Client: A tyrosine on one helix of my target, an acyl-CoA thioester hydrolase from Alphaproteobacteria, lies against two strands of my 65-residue minibinder.

The target is: MTLRYLTPLTAEEQLAQGLSDPQPLAIADRVRFSELDTQNHVNNKAYMDWFERARVEHMFNVWRPLFDGLPRPRVAVHSATIRYVKEMLENESYVVTSRAESFRNSSIVFDQQIWSGDLRATLKLVAVMQTPDSHDRYPIPEALRAYLTDVEGARFEG

The starting binder is: MKVIVVPLGDSFYALVVLDSGEKQGASVEYDEEKGTLTVTPKPRHPKAKNYVPEIKRAVREFIAQ

Co-folded model of the target and the binder:
């Protein structure tokens, strides 16, 4: 099975990449030379870029129909905890995942992972949705709430 | 009645929203070789089968885009 890049992977494709628990969103990419530091290791901030690109795809492409014509929210990161499990090297292929773990009225907790044959990094991130122009809280639409619980297995926490 | 379709790789999620505000979700599997759609209501509901034809129509329209 040939690894497809920059497009959502099926559950079968995720299993083939060693993810034993397929995720609602998974996208493959390859480490670029520009992401290496002077010691030939992937710069720590590159991981956050990879997580963000996948999270943006998750929120604004996968969930787009569930906003049902409402304007795109502004997203503020409240907190993020990253764990670097194993370093990444030049030219490695990797898969970035994104899953909603839980949500409140206007916030979502994301669980994200990076895999390259094995687990390389994890991110737990709290995102707060805000109105695009005023930074007021943006309530998660009812259609999106239904999807998060029914499909992504997210827990509503009040 | 409205059906919101969310593509999930090689499958779909469909959400039926009635004029009353009542909602019924479903997962939809597409067998491209046979051209068939298999609809699984989420959650299950006695009336969910009533929406299957409209769910299939909405997903087929989405695929045809």
């Amino acid at each position: 099975m040939t690894l497809r890049y920059l497009t959502p992977l099926t559950a079968e494709e995720q299993l083939a990449q060693g993810l034993s628990d397929p995720q609602p969103l998974a996208i493959a990419d390859r480490v670029r030379f520009s992401e290496l530091d002077t010691q030939n290791h992937v710069n720590n901030k590159a991981y956050m870029d990879w997580f963000e690109r996948a999270r943006v795809e998750h929120m604004f492409n996968v969930w787009r129909p569930l906003f049902d014509g409402l304007p795109r929210p502004r997203v503020a990161v409240h907190s993020a905890t990253i764990r670097y499990v194993k370093e990444m090297l030049e030219n490695e292929s990797y898969v970035v995942t994104s899953r909603a773990e839980s949500f409140r009225n206007s916030s979502i907790v994301f669980d994200q992972q990076i895999w390259s044959g094995d687990l390389r990094a994890t991110l737990k991130l709290v995102a707060v949705m805000q109105t695009p122009d005023s930074h007021d809280r943006y309530p998660i639409p009812e259609a999106l709430r239904a999807y998060l619980t029914d499909v992504e297995g997210a827990r509503f926490e009040g | 009645m409205k059906v919101i379709v969310v593509p999930l790789g090689d499958s779909f999620y469909a959400l039926v929203v009635l004029d009353s505000g009542e909602k019924q979700g479903a997962s939809v599997e597409y067998d491209e070789e046979k051209g068939t759609l298999t609809v699984t209501p989420k959650p299950r509901h006695p009336k969910a089968k009533n929406y299957v034809p409209e769910i299939k129509r909405a997903v087929r329209e989405f695929i045809a885009q």

Consultant: That is the target's Tyr147, which meets binder Leu8 and Tyr13. All structures and binding changes here come from a model's assessment of each variant's interface, not from measurement. Each variant is built on and compared with the best design so far, the reference.

Client: Binder Lys2 forms a salt bridge with target Asp68. What does K2E do?

Consultant: Predicted binding is weaker, and the variant cannot be placed reliably. Glutamate probably turns an attraction to that aspartate into repulsion.

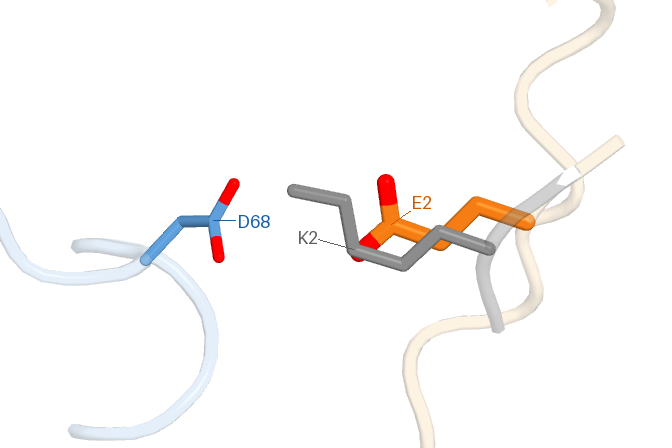
K2E beside target Asp68, with the old side chain gray, the new one orange and target residues blue. These views use one predicted model apiece and draw its polar contacts as dashes; a bond that most other predictions lack is treated as absent in the text.

Client: And V6K? Binder Val6 rests on target Pro65 and Leu66.

Consultant: It weakens predicted binding and leaves the binder's position uncertain. That nonpolar patch likely offers nothing to offset burying a charge.

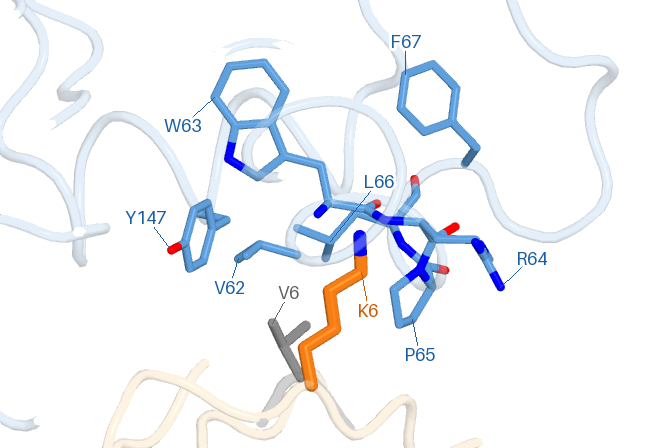
V6K overlaid on the earlier pose, near target Pro65, Leu66 and Tyr147.

Client: Binder Tyr13, on the second strand, touches target Tyr147 and Val151. What about Y13L?

Consultant: Binding is predicted to be weaker, with no dependable arrangement. Leucine stays hydrophobic but may lack tyrosine's reach.

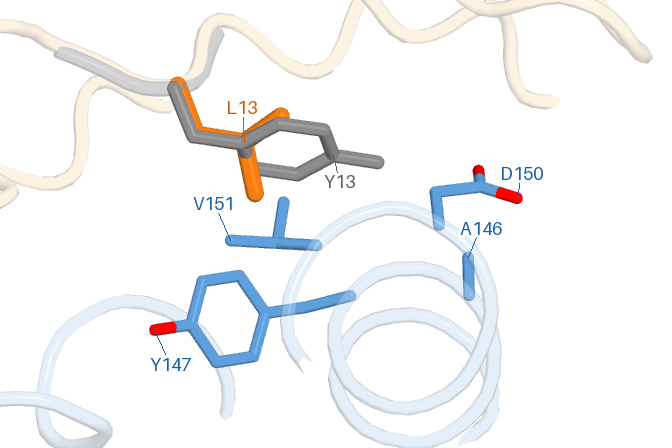
Y13L overlaid on the earlier pose, near target Tyr147, Asp150 and Val151.

Client: And Y13I, against the same neighbors?

Consultant: Predicted binding is again weaker and the placement unclear. A branched aliphatic side chain seems a poor substitute for a ring bearing a hydroxyl.

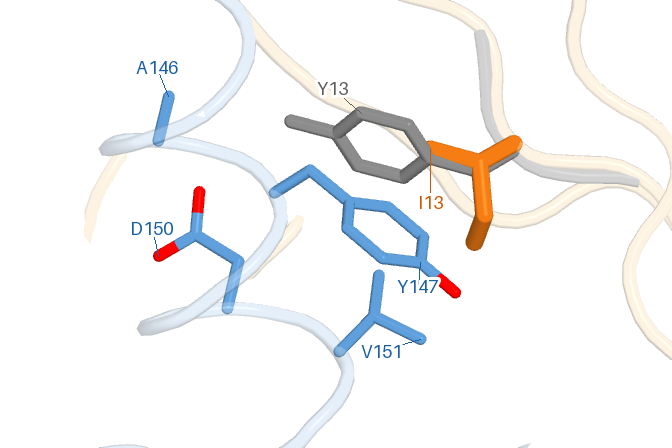
Y13I overlaid on the earlier pose, near target Tyr147, Asp150 and Val151.

Client: How does V5E/K42F fare? Binder Val5 grazes target Pro65, and binder Lys42, in a loop, grazes target Asp150.

Consultant: The pair gives weaker predicted binding and no trustworthy structure. Adding an acid near proline or removing a positive charge near aspartate could be responsible. The starting design remains the reference.

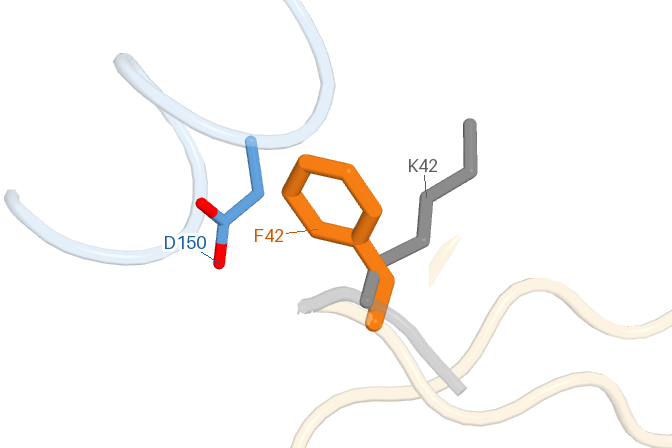
K42F overlaid on the earlier pose, beside target Asp150.

Client: Binder Gly9 sits in a loop without lasting target contact. What happens with G9P?

Consultant: Predicted binding is much stronger, making this the reference. The proline nestles against target Pro8, Leu9 and Thr10, while binder Asp10 gains a hydrogen bond to the backbone of target Ala11. Proline probably both supplies nonpolar surface and stiffens the loop, positioning its neighbor.

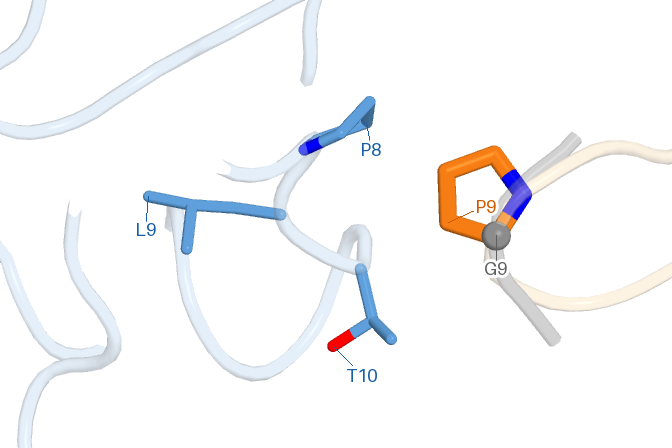
G9P with target Pro8, Leu9 and Thr10.

Client: What about Y13F, where the binder's tyrosine meets target Tyr147 and Val151?

Consultant: Computed binding becomes much weaker. Phenylalanine keeps both contacts, though binder Val6 loses target Pro65. The hydroxyl appears to matter, but these contacts do not show why.

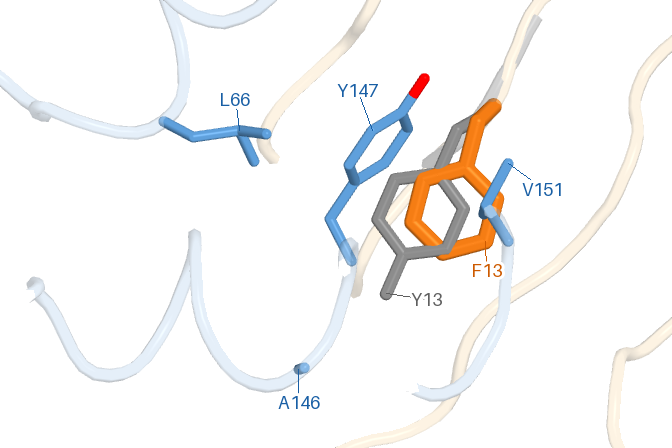
Y13F among target Leu66, Ala146, Tyr147 and Val151.

Client: In this reference, binder Leu8 only brushes target Val62 and Tyr147. What does L8A do?

Consultant: It makes predicted binding much weaker, with no reliable placement. Such light contacts hardly explain that, though the first strand may need a certain overall nonpolar bulk.

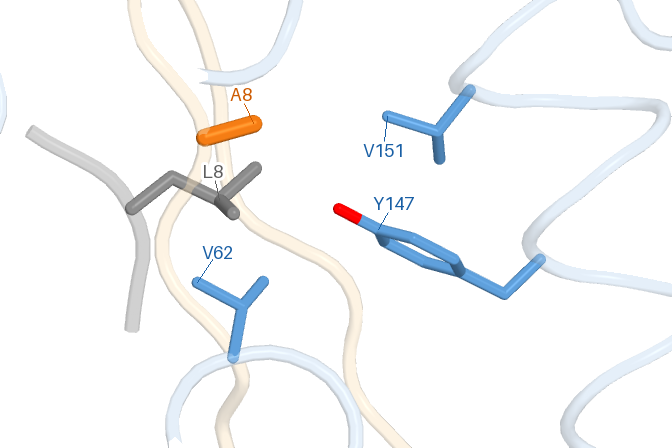
L8A near target Val62, Tyr147 and Val151.

Client: Binder Ile4 lies against target Pro65 and Asp68. How about I4R?

Consultant: Much weaker binding is predicted. Arginine forms a salt bridge with target Asp68, but binder Lys2 loses its own, and the contact with target Pro65 goes. It apparently trades one bridge for another while sacrificing packing.

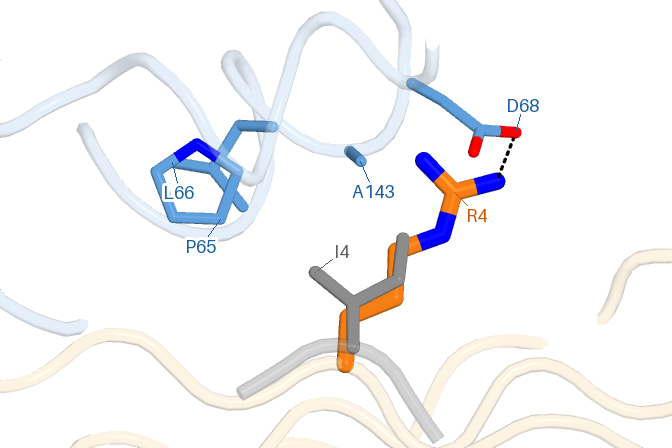
I4R near target Pro65, Leu66, Asp68 and Ala143.

Client: And P43N? Binder Pro43, in a loop, just reaches target Asp150.

Consultant: Predicted binding is stronger, so P43N joins G9P in the reference. The asparagine has no persistent target contact. However, binder Tyr13 now touches and hydrogen-bonds to target Asp150, and binder Lys23 gains target Ala143. The benefit looks indirect, perhaps from a looser loop letting the strands settle.

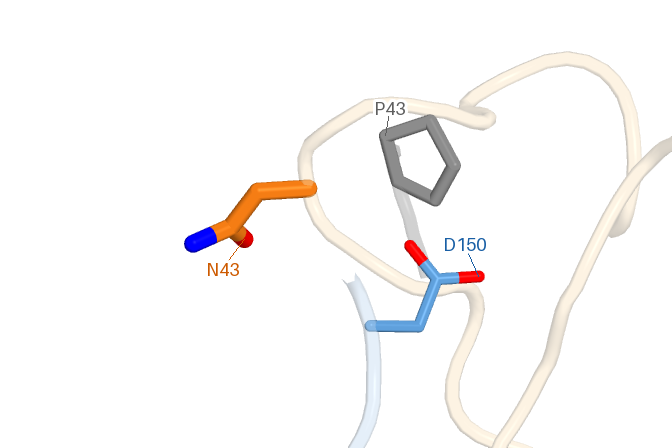
P43N near target Asp150.

Client: What of D10L/G25Y? Binder Asp10 touches target Thr10 and bonds to the target's Ala11 backbone, while binder Gly25 skims target Asp150.

Consultant: Together they leave predicted binding much weaker and the complex poorly defined. Leucine's side chain cannot make that hydrogen bond, and tyrosine may crowd the third strand. Either could contribute.

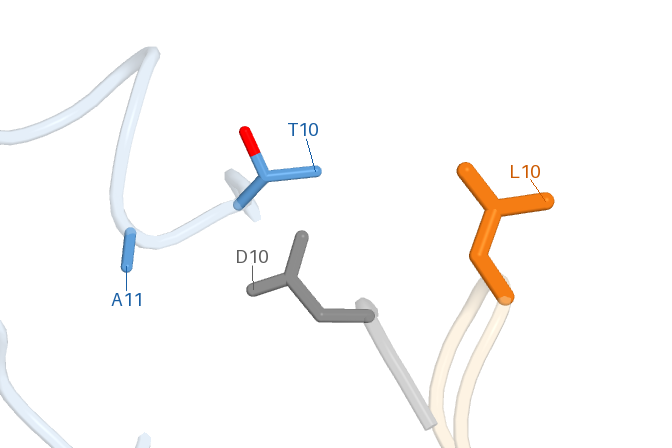
D10L overlaid on the earlier pose, beside target Thr10 and Ala11.

Client: Consider I4M/L8G. Binder Ile4 contacts target Pro65 and Asp68, and binder Leu8 contacts target Tyr147.

Consultant: Predicted binding is about unchanged, so the reference stays. Methionine reaches target Leu66, Asp68 and Ala143, while glycine makes no lasting contact. Binder Pro9 leaves target Leu9 for target Ala11 and Pro24, bonding backbone to backbone with the alanine, and binder Asp10 loses its contacts. The methionine or the shifted loop may offset the missing leucine, unlike in L8A.

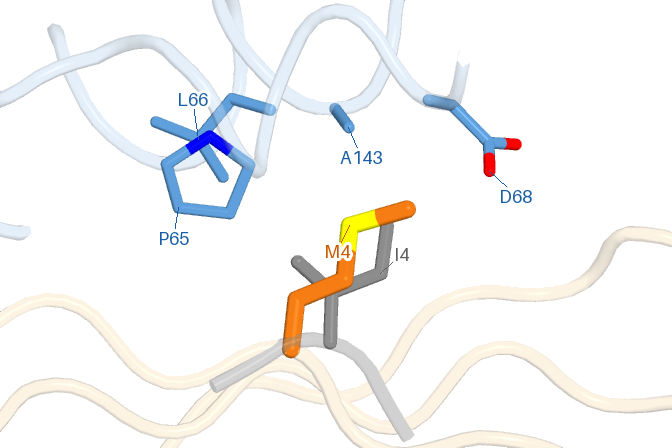
I4M near target Pro65, Leu66, Asp68 and Ala143.

Client: And D10H/G25S? Binder Asp10 again starts at target Thr10 and Ala11, with binder Gly25 at the edge of target Asp150.

Consultant: This pair is predicted to bind much more weakly. Histidine touches target Ala11 without the hydrogen bond, and serine has no stable partner. Binder Pro9 shifts as in the previous variant, and binder Tyr13 loses its hold on target Asp150. Those lost bonds may explain it, but neither replacement is isolated.

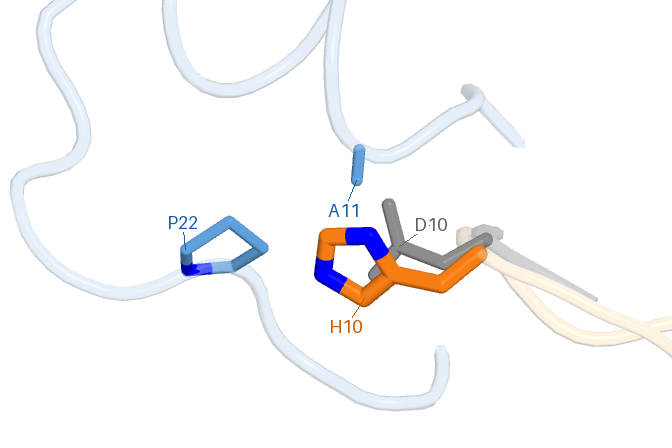
D10H near target Ala11 and Pro22, with the old binder overlaid on the new pose.

Client: Binder Gln24, on the third strand, has no consistent target contact. What does Q24H change?

Consultant: Essentially nothing in predicted binding, and it is not kept. Histidine also stays clear of the target, which is probably why.

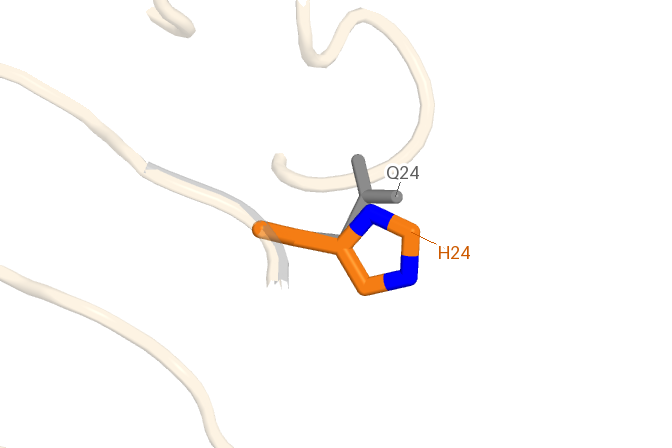
Q24H, with no target residue close enough to draw.

Client: Binder Lys42 now leans on target Asp150, and binder His45 hydrogen-bonds to it. What about K42A/H45R?

Consultant: Predicted binding strengthens, and both replacements enter the reference. Both new residues touch target Asp150, the arginine through a salt bridge as well. Binder Arg44 gives up its own bridge there and its contact with target Thr149. Binder position 45 may present the charge better, though the credit cannot be divided.

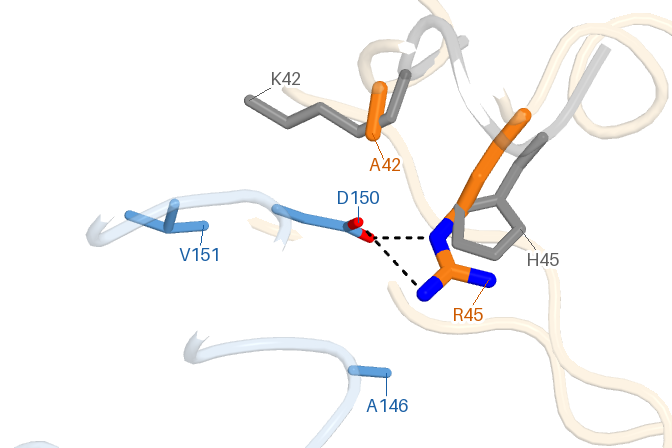
K42A/H45R near target Ala146, Asp150 and Val151.

Client: Here binder Asn43 lightly touches target Asp150. How does N43K do?

Consultant: Predicted binding holds level, so asparagine stays. Lysine does not engage the target, suggesting that a nearby positive charge is not enough.

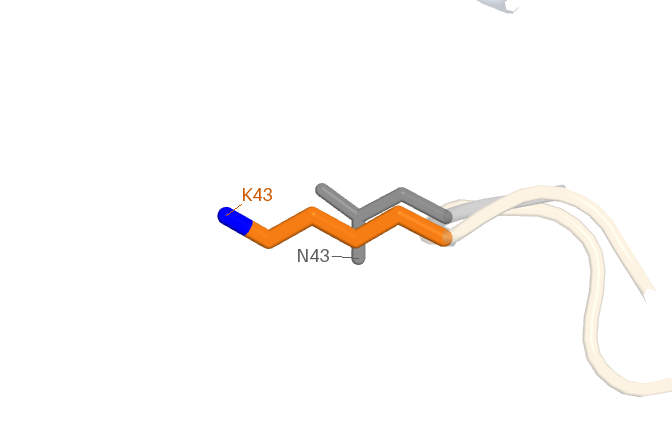
N43K, with no target residue close enough to draw.

Client: And V5Y/D10T? Binder Val5 brushes target Pro65, while binder Asp10 holds target Thr10 and Ala11.

Consultant: Predicted binding is much weaker, with no credible placement, and the reference stands. Threonine may miss the backbone hydrogen bond, or tyrosine may be too bulky.

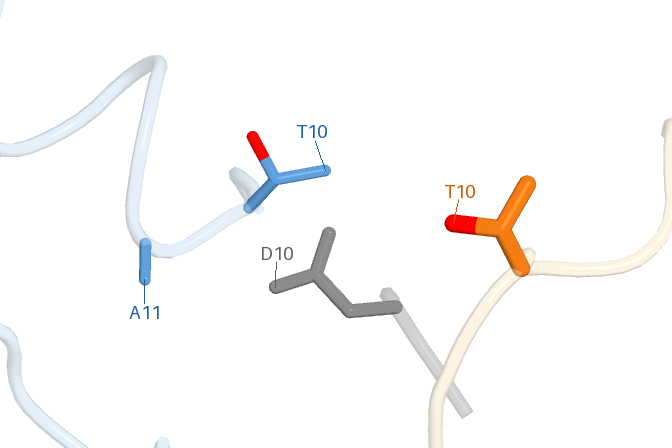
D10T overlaid on the earlier pose, beside target Thr10 and Ala11.

Client: Which design is best overall?

Consultant: The one carrying G9P/K42A/P43N/H45R. Its predicted binding is much stronger than the starting design's, and its interface is modelled with confidence.

Its sequence is: MKVIVVPLPDSFYALVVLDSGEKQGASVEYDEEKGTLTVTPANRRPKAKNYVPEIKRAVREFIAQ

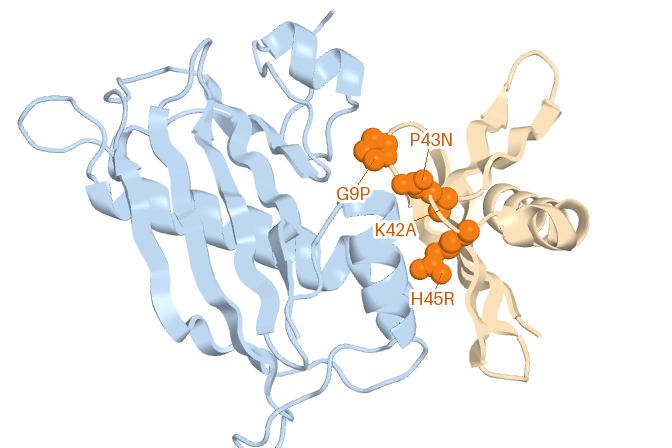
The final complex, with the target pale blue, the binder pale orange and side chains that differ from the start as orange spheres.

Client: So what does this target want from a binder?

Consultant: The predictions favor nonpolar strand residues against its helices: binder Ile4 and Val6 over target Pro65 and Leu66, and binder Leu8 on target Tyr147. Binder Leu15 covers target Ala143 and Ala146, and binder Lys23 meets target Glu142 and Ala143, though no variant tests either. At binder position 13 they favor tyrosine, which can lie against target Tyr147 and Val151 while hydrogen-bonding to target Asp150.

Around that core, they favor binder Pro9 against the target's Pro8 to Thr10 loop, with binder Asp10 bonding to the backbone just beyond. They also favor a well-placed positive partner for each of two target aspartates: binder Lys2 for Asp68 and binder Arg45 for Asp150.

On the binder, they argue against an acid at position 2, a positive charge at 4 or 6, leucine, isoleucine or phenylalanine at 13, and shrinking Leu8 on its own. Replacing Asp10 also looks risky, although that evidence comes only from paired replacements.